User: How does this 66-residue minibinder sit on its target, pseudoazurin?

Target: MLTRRNFMFSVAAMAGTGSALACPAPASVGNAHSVLMLNAACGDPDTPNVFEPAILRIKPGDSVTFVPTDAGHNSASKRGMIPNGADAWNGAMDTNLTVEFPIPGIYGHICLPHYEWGMVGLIVVGNDLSNLHSVKKVRHPGSARKVFRSLLKELEA

Starting design: MTPEERAERSPEFFSAEDLEGMRDNLRAFRRFYDEAGGDGRARREYRDMADYFARLIELVEEREAQ

Backbone model:
Amino acid sequence: MLTRRNFMFSVAAMAGTGSALACPAPASVGNAHSVLMLNAACGDPDTPNVFEPAILRIKPGDSVTFVPTDAGHNSASKRGMIPNGADAWNGAMDTNLTVEFPIPGIYGHICLPHYEWGMVGLIVVGNDLSNLHSVKKVRHPGSARKVFRSLLKELEA
Amino acid sequence: MTPEERAERSPEFFSAEDLEGMRDNLRAFRRFYDEAGGDGRARREYRDMADYFARLIELVEEREAQ
């Protein structure tokens, strides 16, 4: 699907400067939210394989759709990083997956293909940080360890 | 670091429950590699991802068999 806006963004991107208008943007409309799965961070082509937003804050009962904006990604909940009683998820690669979040707390999720490369994110439901201590105990391979540490530190700020 | 060397540092972070997803990833990146045209960098990245998962699967399976 090419639009006038996409054509303009493609030209701007070839000029080598980051433009907010060239970047896909996640959406939040009422109780429905999205997390984009991208080959590169908006405005920074040297930061590969990201979820945007990396931290999403929602209310209990809201939904999140993981959108395969670029190919080669999924979202799966990370074992040990979701609240007790919450349902795990494991999306198929390149699939829109919608998950509902009735239980408050912190939810860690990963892109399984790019987990070791640090493609990870957090969803915080109801501003509930009560499972933060448990979430921080989970160990991670490669770059995922430092990315999660940074995101979790941001929640404490 | 080669993709195999990276995989060898990581198997304790995965369980048998992850194997089916890893196999799906391996098949997908092999397909992406076979379908890729033009840009040699993208094709090499797909190969590297496939090699990573192929090795990681071997290590997790070997651990589960012991």
């Amino acid at each position: 699907m090419l639009t006038r806006r996409n054509f303009m963004f493609s030209v701007a991107a070839m000029a080598g400067t980051g433009s907010a208008l060239a970047c896909p943007a996640p959406a939040s409309v009422g109780n429905a939210h999205s997390v984009l799965m991208l080959n590169a961070a908006c405005g920074d082509p040297d930061t590969p394989n990201v979820f945007e937003p990396a931290i999403l804050r929602i209310k209990p009962g809201d939904s999140v759709t993981f959108v395969p904006t670029d190919a080669g990604h999924n979202s799966a909940s990370k074992r040990g990083m979701i609240p007790n009683g919450a349902d795990a998820w494991n999306g198929a690669m390149d699939t829109n997956l919608t998950v509902e979040f009735p239980i408050p707390g912190i939810y860690g999720h990963i892109c399984l293909p790019h987990y070791e490369w640090g493609m990870v994110g957090l969803i915080v439901v109801g501003n509930d940080l009560s499972n933060l201590h448990s979430v921080k105990k989970v160990r991670h391979p490669g770059s995922a360890r430092k990315v999660f540490r940074s995101l979790l530190k941001e929640l404490e700020a | 670091m080669t993709p195999e060397e990276r995989a060898e540092r990581s198997p304790e972070f995965f369980s048998a429950e992850d194997l089916e997803g890893m196999r799906d990833n391996l098949r997908a990146f092999r397909r992406f590699y076979d379908e890729a045209g033009g840009d040699g960098r993208a094709r090499r990245e797909y190969r590297d991802m496939a090699d990573y998962f192929a090795r990681l699967i071997e290590l997790v399976e070997e651990r589960e068999a012991q």

Model: All structures and binding outcomes here are computed predictions, and none comes from an assay. The binder's three helices lie against several target loops and a helical stretch from Y115 to W117.

In helix 1, binder R6 rests against target E116 and W117, binder S10 hydrogen bonds to E116, and binder F13 covers target R139, H140 and P141. In the following loop, binder F14 meets target Y115. Helix 2 forms a salt bridge from its E17 to target R79 and gathers its N25, A28, F29 and F32 around target M93. Helix 3 sets its M49, Y52 and F53 over target P113, H114, E116 and W117.

Each trial alters the template, meaning the best design so far, and is compared with it.

User: What does Y52N do in the binder's helix 3?

Model: Predicted binding is greatly reduced. Y52 hydrogen bonds to target E116 and leans against W117, whereas the asparagine variant has no reliable placement on the target. Asparagine can form hydrogen bonds, but it probably lacks the reach and surface to do both jobs.

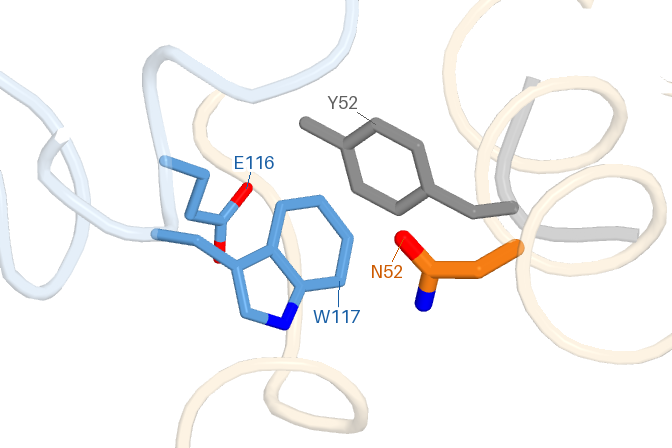
Y52N is overlaid on the template's pose, with the old side chain gray, the new one orange, and target E116 and W117 blue. Each close-up shows one of several predicted models, with close polar atoms joined by dashes; some don't hold up in repeat predictions, and the text doesn't count them.

User: And Y52L, at the same position?

Model: The modelled interaction again gets much weaker, and the binder's position becomes uncertain. Leucine is hydrophobic, but has neither a hydroxyl for target E116 nor a ring for W117. Together, these trials suggest that the site favors tyrosine's combination of the two, so Y52 stays.

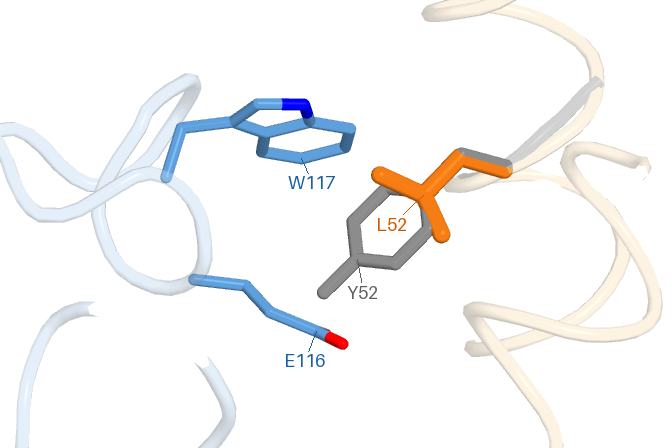
Y52L is laid onto the template's pose beside target E116 and W117.

User: What about F14L, in the loop after helix 1?

Model: This sharply reduces predicted binding. Binder F14 lies against target Y115, and with leucine no dependable binding arrangement emerges. A broad, flat ring may fit that tyrosine in a way a smaller, branched side chain cannot.

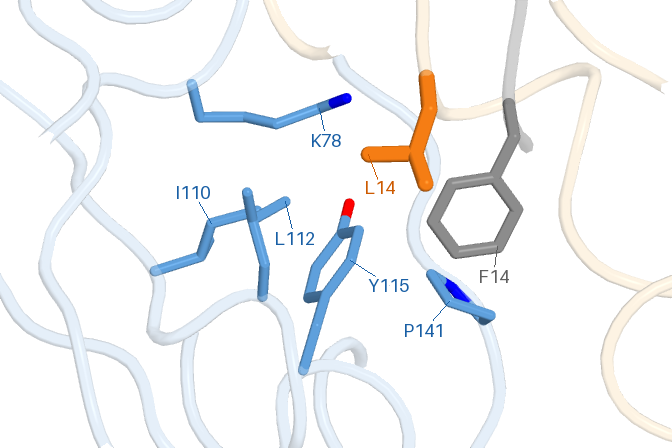
F14L is shown among target K78, I110, L112, Y115 and P141.

User: How does F53M in helix 3 fare?

Model: Predicted binding is greatly improved, and this becomes the template. Methionine touches target P113, just as phenylalanine does. The gains appear in helix 2, where binder M22 now meets target L112 and binder D24 hydrogen bonds to the backbone of target M93. Replacing a rigid ring with a flexible chain plausibly lets the neighboring helix settle more closely.

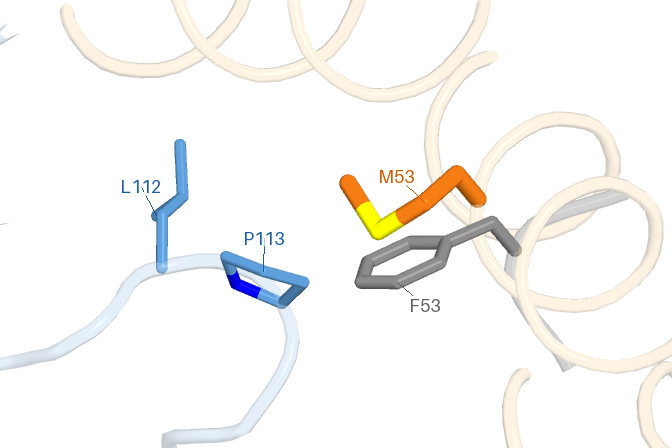
F53M appears beside target L112 and P113.

User: What happens with D24N in helix 2?

Model: The modelled interaction gets weaker, so D24 is kept. The aspartate's hydrogen bond to the backbone of target M93 disappears, and asparagine makes no lasting contact in its place. As the two are similar in size, the charged carboxylate may simply be the better partner for that backbone.

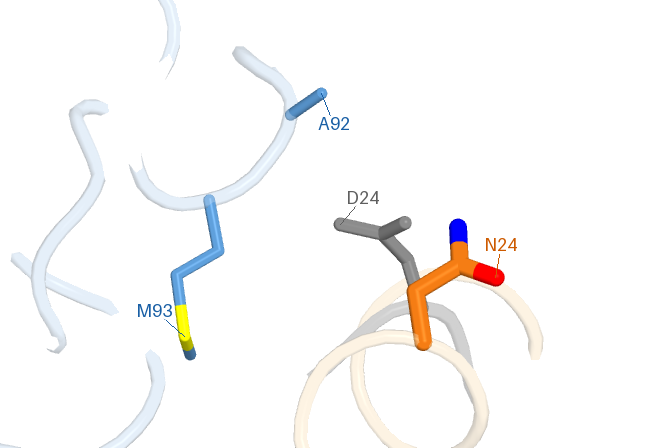
D24N is shown with target A92 and M93.

User: And S10Y in helix 1?

Model: Predicted binding is improved, and S10Y joins F53M in the template. Serine's hydrogen bond to target E116 gives way to a ring that lies across E116, P141 and G142. Elsewhere, binder F32 gains contact with target D94, and binder Y52 now nestles against E116. The wider contact surface seems to outweigh the lost bond.

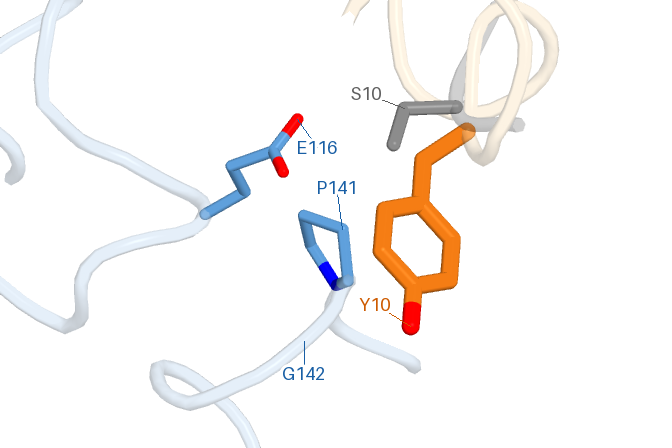
S10Y is drawn with target E116, P141 and G142.

User: What does M53F do on this template?

Model: It makes the modelled interaction far weaker. Binder M53 contacts target P113, and restoring phenylalanine leaves the complex without a trustworthy arrangement. This agrees with the earlier exchange in the opposite direction and suggests that Y10 cannot make up for a bulky ring here. M53 remains.

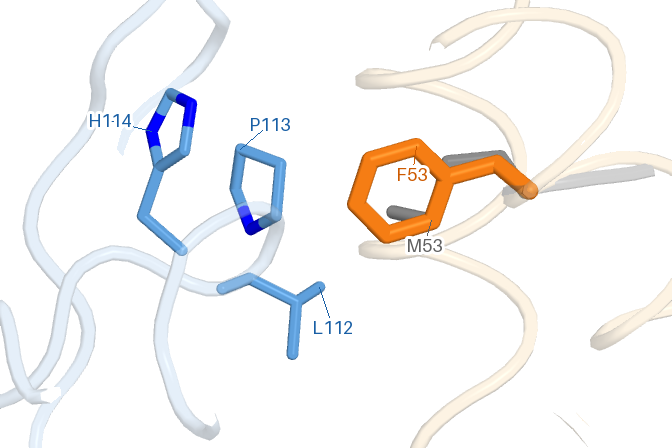
M53F is superimposed on the template's pose near target L112, P113 and H114.

User: How about F13H in helix 1?

Model: A large reduction in predicted binding follows. Binder F13 spreads over target R139, H140 and P141, but the histidine variant cannot be placed with any certainty. Its smaller, more polar ring is probably a poor match for the proline and the nonpolar parts of its neighbors.

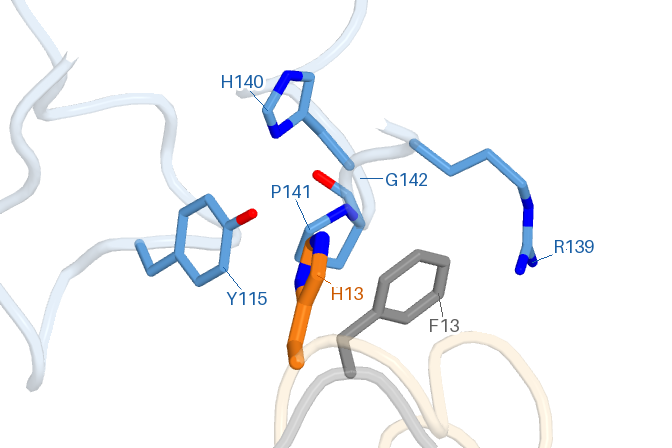
F13H is overlaid on the template's pose with target Y115, R139, H140, P141 and G142.

User: What comes of F29M in helix 2?

Model: Predicted binding is much reduced. In the template, F29 spans target G72, M93 and P113, linking three loops, while with methionine the binding arrangement is unresolved. A rigid ring may be needed to bridge them, so the exchange that helps at binder position 53 does not transfer here.

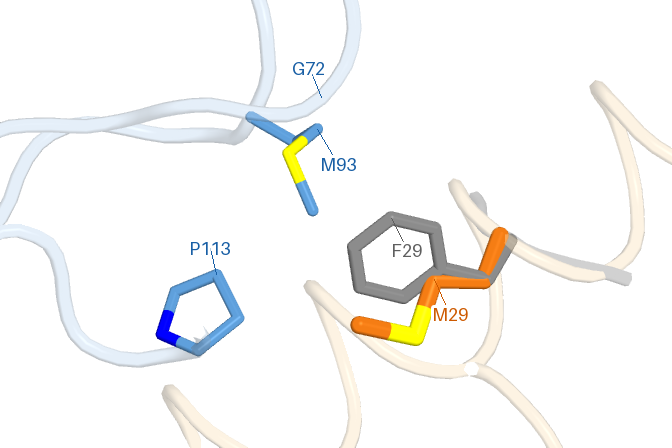
F29M is laid onto the template's pose near target G72, M93 and P113.

User: And F14K in the loop together with F29H in helix 2?

Model: The modelled interaction gets much weaker, and both phenylalanines stay. Binder F14 sits against target L112 and Y115, and binder F29 against target G72, M93 and P113. The variant finds no convincing placement. Putting charged or polar groups on these largely nonpolar patches is a likely cause, though the loss cannot be assigned to either substitution alone.

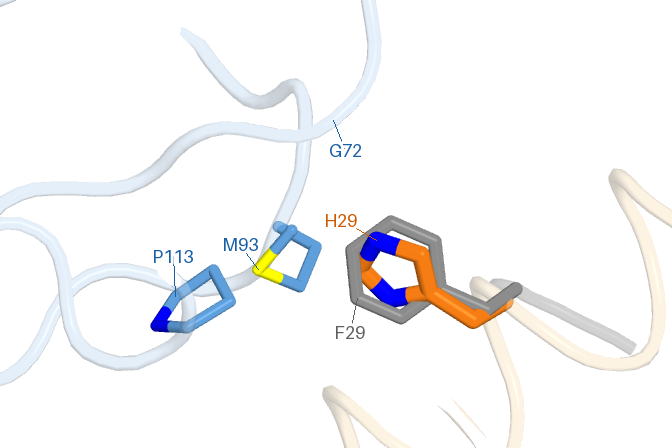
F29H is shown with target G72, M93 and P113.

User: What does F13Y do in helix 1?

Model: It greatly reduces predicted binding. Tyrosine adds only a hydroxyl to the ring that covers target R139, H140 and P141, yet the binder no longer has a reliable position. Taken with F13H, this suggests that the site tolerates polar groups poorly, although the extra length could also cause crowding.

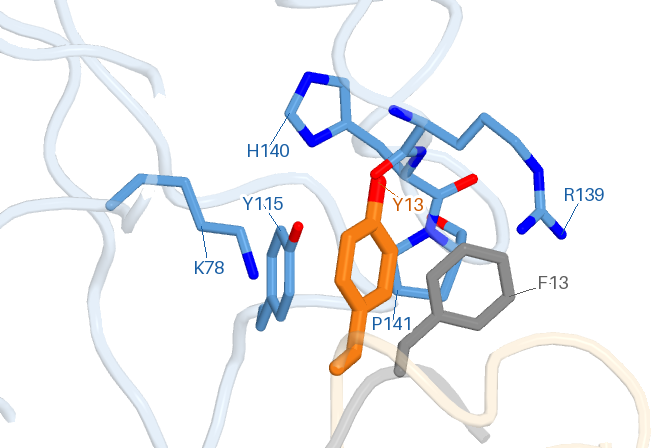
F13Y is superimposed on the template's pose among target K78, Y115, R139, H140 and P141.

User: What about A28V in helix 2?

Model: Predicted binding is essentially unchanged, and the template keeps alanine. Both side chains touch target M93, while binder F32 shifts from M93 to target A71. The added bulk appears to rearrange contacts without a net benefit.

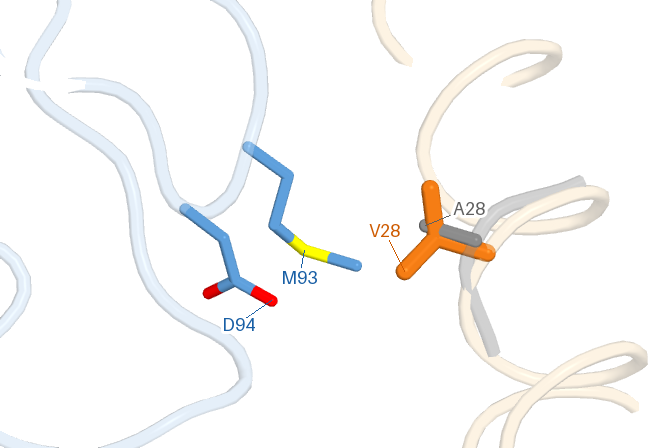
A28V appears beside target M93 and D94.

User: How do N25A in helix 2 and E45Y in helix 3 fare together?

Model: The modelled interaction gets stronger, and both enter the template. A25 keeps asparagine's contacts with target M93 and P113, while Y45 hydrogen bonds to target H114, where glutamate has no consistent partner. Alanine may suit its nonpolar neighbors better, and tyrosine offers extra reach, but this trial cannot separate their effects.

Other contacts shift too. Binder D18 replaces binder M22 against target L112, binder D24 gains packing against target M93, and binder F32 moves from M93 to target A71. Binder E17 loses its packing against target R79 but retains the salt bridge.

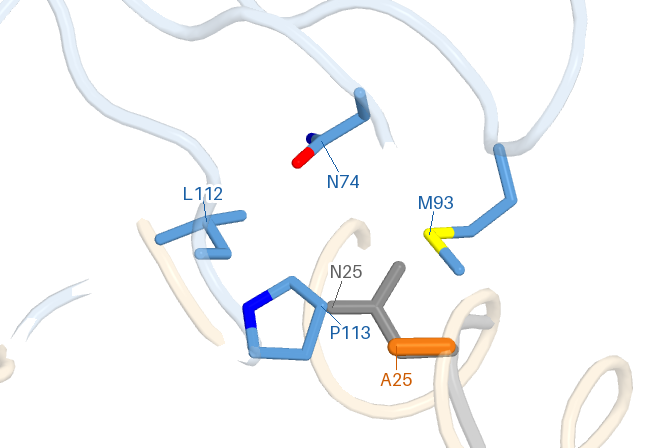
N25A is drawn with target N74, M93, L112 and P113.

User: And Y10H in helix 1 with D24A in helix 2?

Model: Predicted binding is reduced, so neither is carried forward. Binder Y10 covers target E116, P141 and G142, whereas histidine only grazes the first two. Alanine gives up D24's hydrogen bond to the backbone of target M93 and hardly reaches that residue. Either loss could matter, and the earlier D24N result makes the missing bond a plausible contributor.

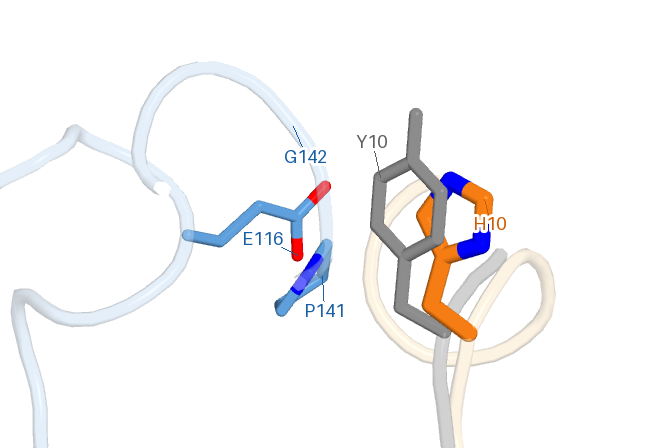
Y10H is shown near target E116, P141 and G142.

User: What happens with F13L in helix 1?

Model: The modelled interaction is about as strong as before, and F13 stays. Leucine preserves the contacts with target R139, H140 and P141. Binder F14 gains target P141 and binder M22 regains target L112, while binder F32 loses target A71. Set beside histidine and tyrosine, leucine suggests that nonpolar character matters more here than an aromatic ring.

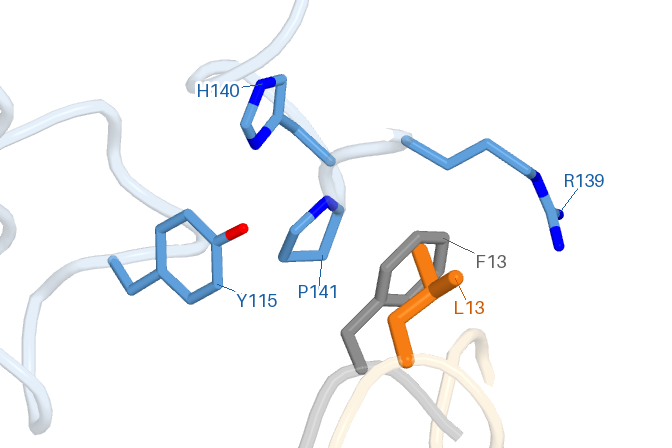
F13L appears among target Y115, R139, H140 and P141.

User: How about Y10R in the same helix?

Model: There is no appreciable change in predicted binding, so Y10 remains. Arginine keeps contact with target E116 and adds a salt bridge to it, but gives up P141 and G142. Binder E17 also gains a backbone hydrogen bond with target N90, and binder F32 leaves target A71. Charge pairing seems roughly to offset the loss of tyrosine's wider coverage.

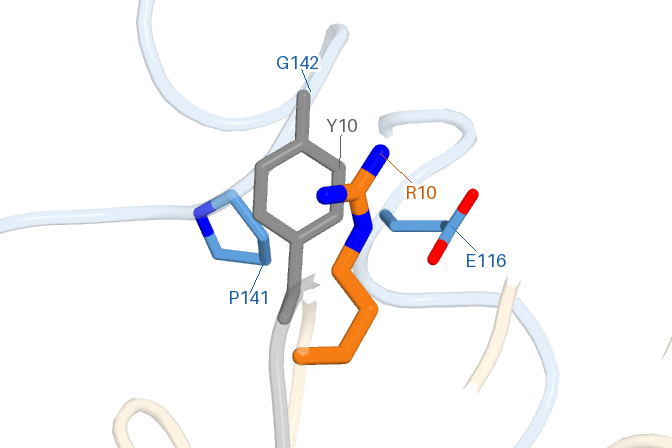
Y10R is drawn beside target E116, P141 and G142.

User: What does G21A do in helix 2?

Model: Predicted binding holds about level, and glycine is retained. G21 only skims target N90 and L112, and alanine does likewise while also brushing target N74. Binder M22 regains contact with L112, but the extra methyl group apparently adds too little to matter.

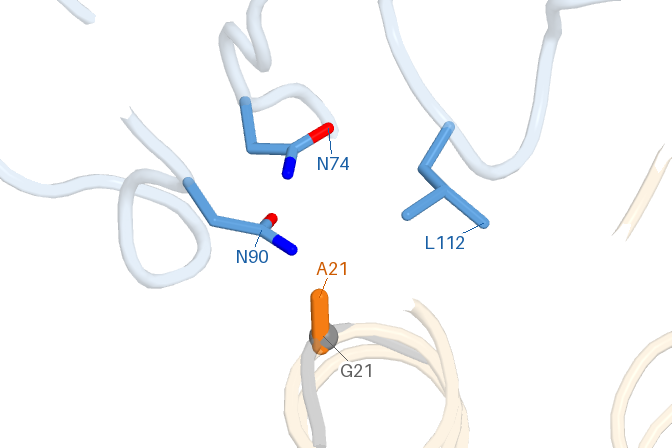
G21A is shown with target N74, N90 and L112.

User: And R9L in helix 1 with A42V in helix 3?

Model: The pair leaves predicted binding practically unchanged, and the template stands. Neither position engages the target consistently before or after substitution, which probably explains the lack of effect.

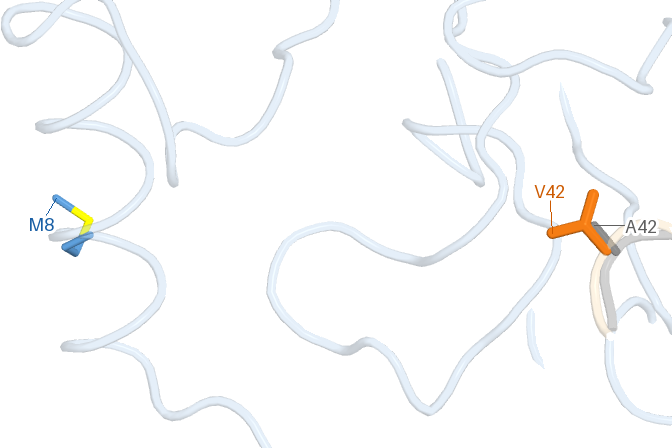
A42V is drawn with target M8.

User: Which design is best overall?

Model: It is the template carrying S10Y, N25A, E45Y and F53M. Its predicted binding is greatly improved over the starting design, and its interface is modelled with confidence.

Final design: MTPEERAERYPEFFSAEDLEGMRDALRAFRRFYDEAGGDGRARRYYRDMADYMARLIELVEEREAQ

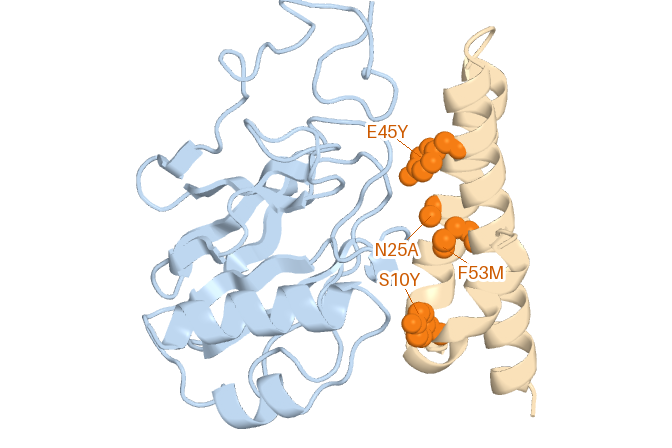
The whole final complex has the target in pale blue and the binder in pale orange, with side chains that differ from the start as orange spheres.

User: What does this target want from a binder?

Model: The predictions favor a mostly nonpolar surface fitted around target M93 and P113. On the binder, that means phenylalanine at 29, flexible methionine at 53, and small side chains at 25 and 28, though alanine at 25 is supported only together with tyrosine at 45. Along the adjoining surface, they favor phenylalanine at 14 against target Y115, and phenylalanine or leucine at 13 against target R139 to P141.

Polar contacts complete the modelled interface. Binder Y52 bonds to target E116 while resting on W117, binder D24 holds the backbone of target M93, binder Y45 reaches target H114, and binder E17 pairs with target R79. Binder position 10 does about equally well with tyrosine's broad contact or arginine's salt bridge to E116.

The predictions argue against polar rings at binder position 13, phenylalanine at 53, giving up the carboxylate at 24, and trading the aromatic residues at 14, 29 or 52 for the smaller or more flexible side chains tried. Slightly more bulk at 21 or 28 brings no expected gain in binding.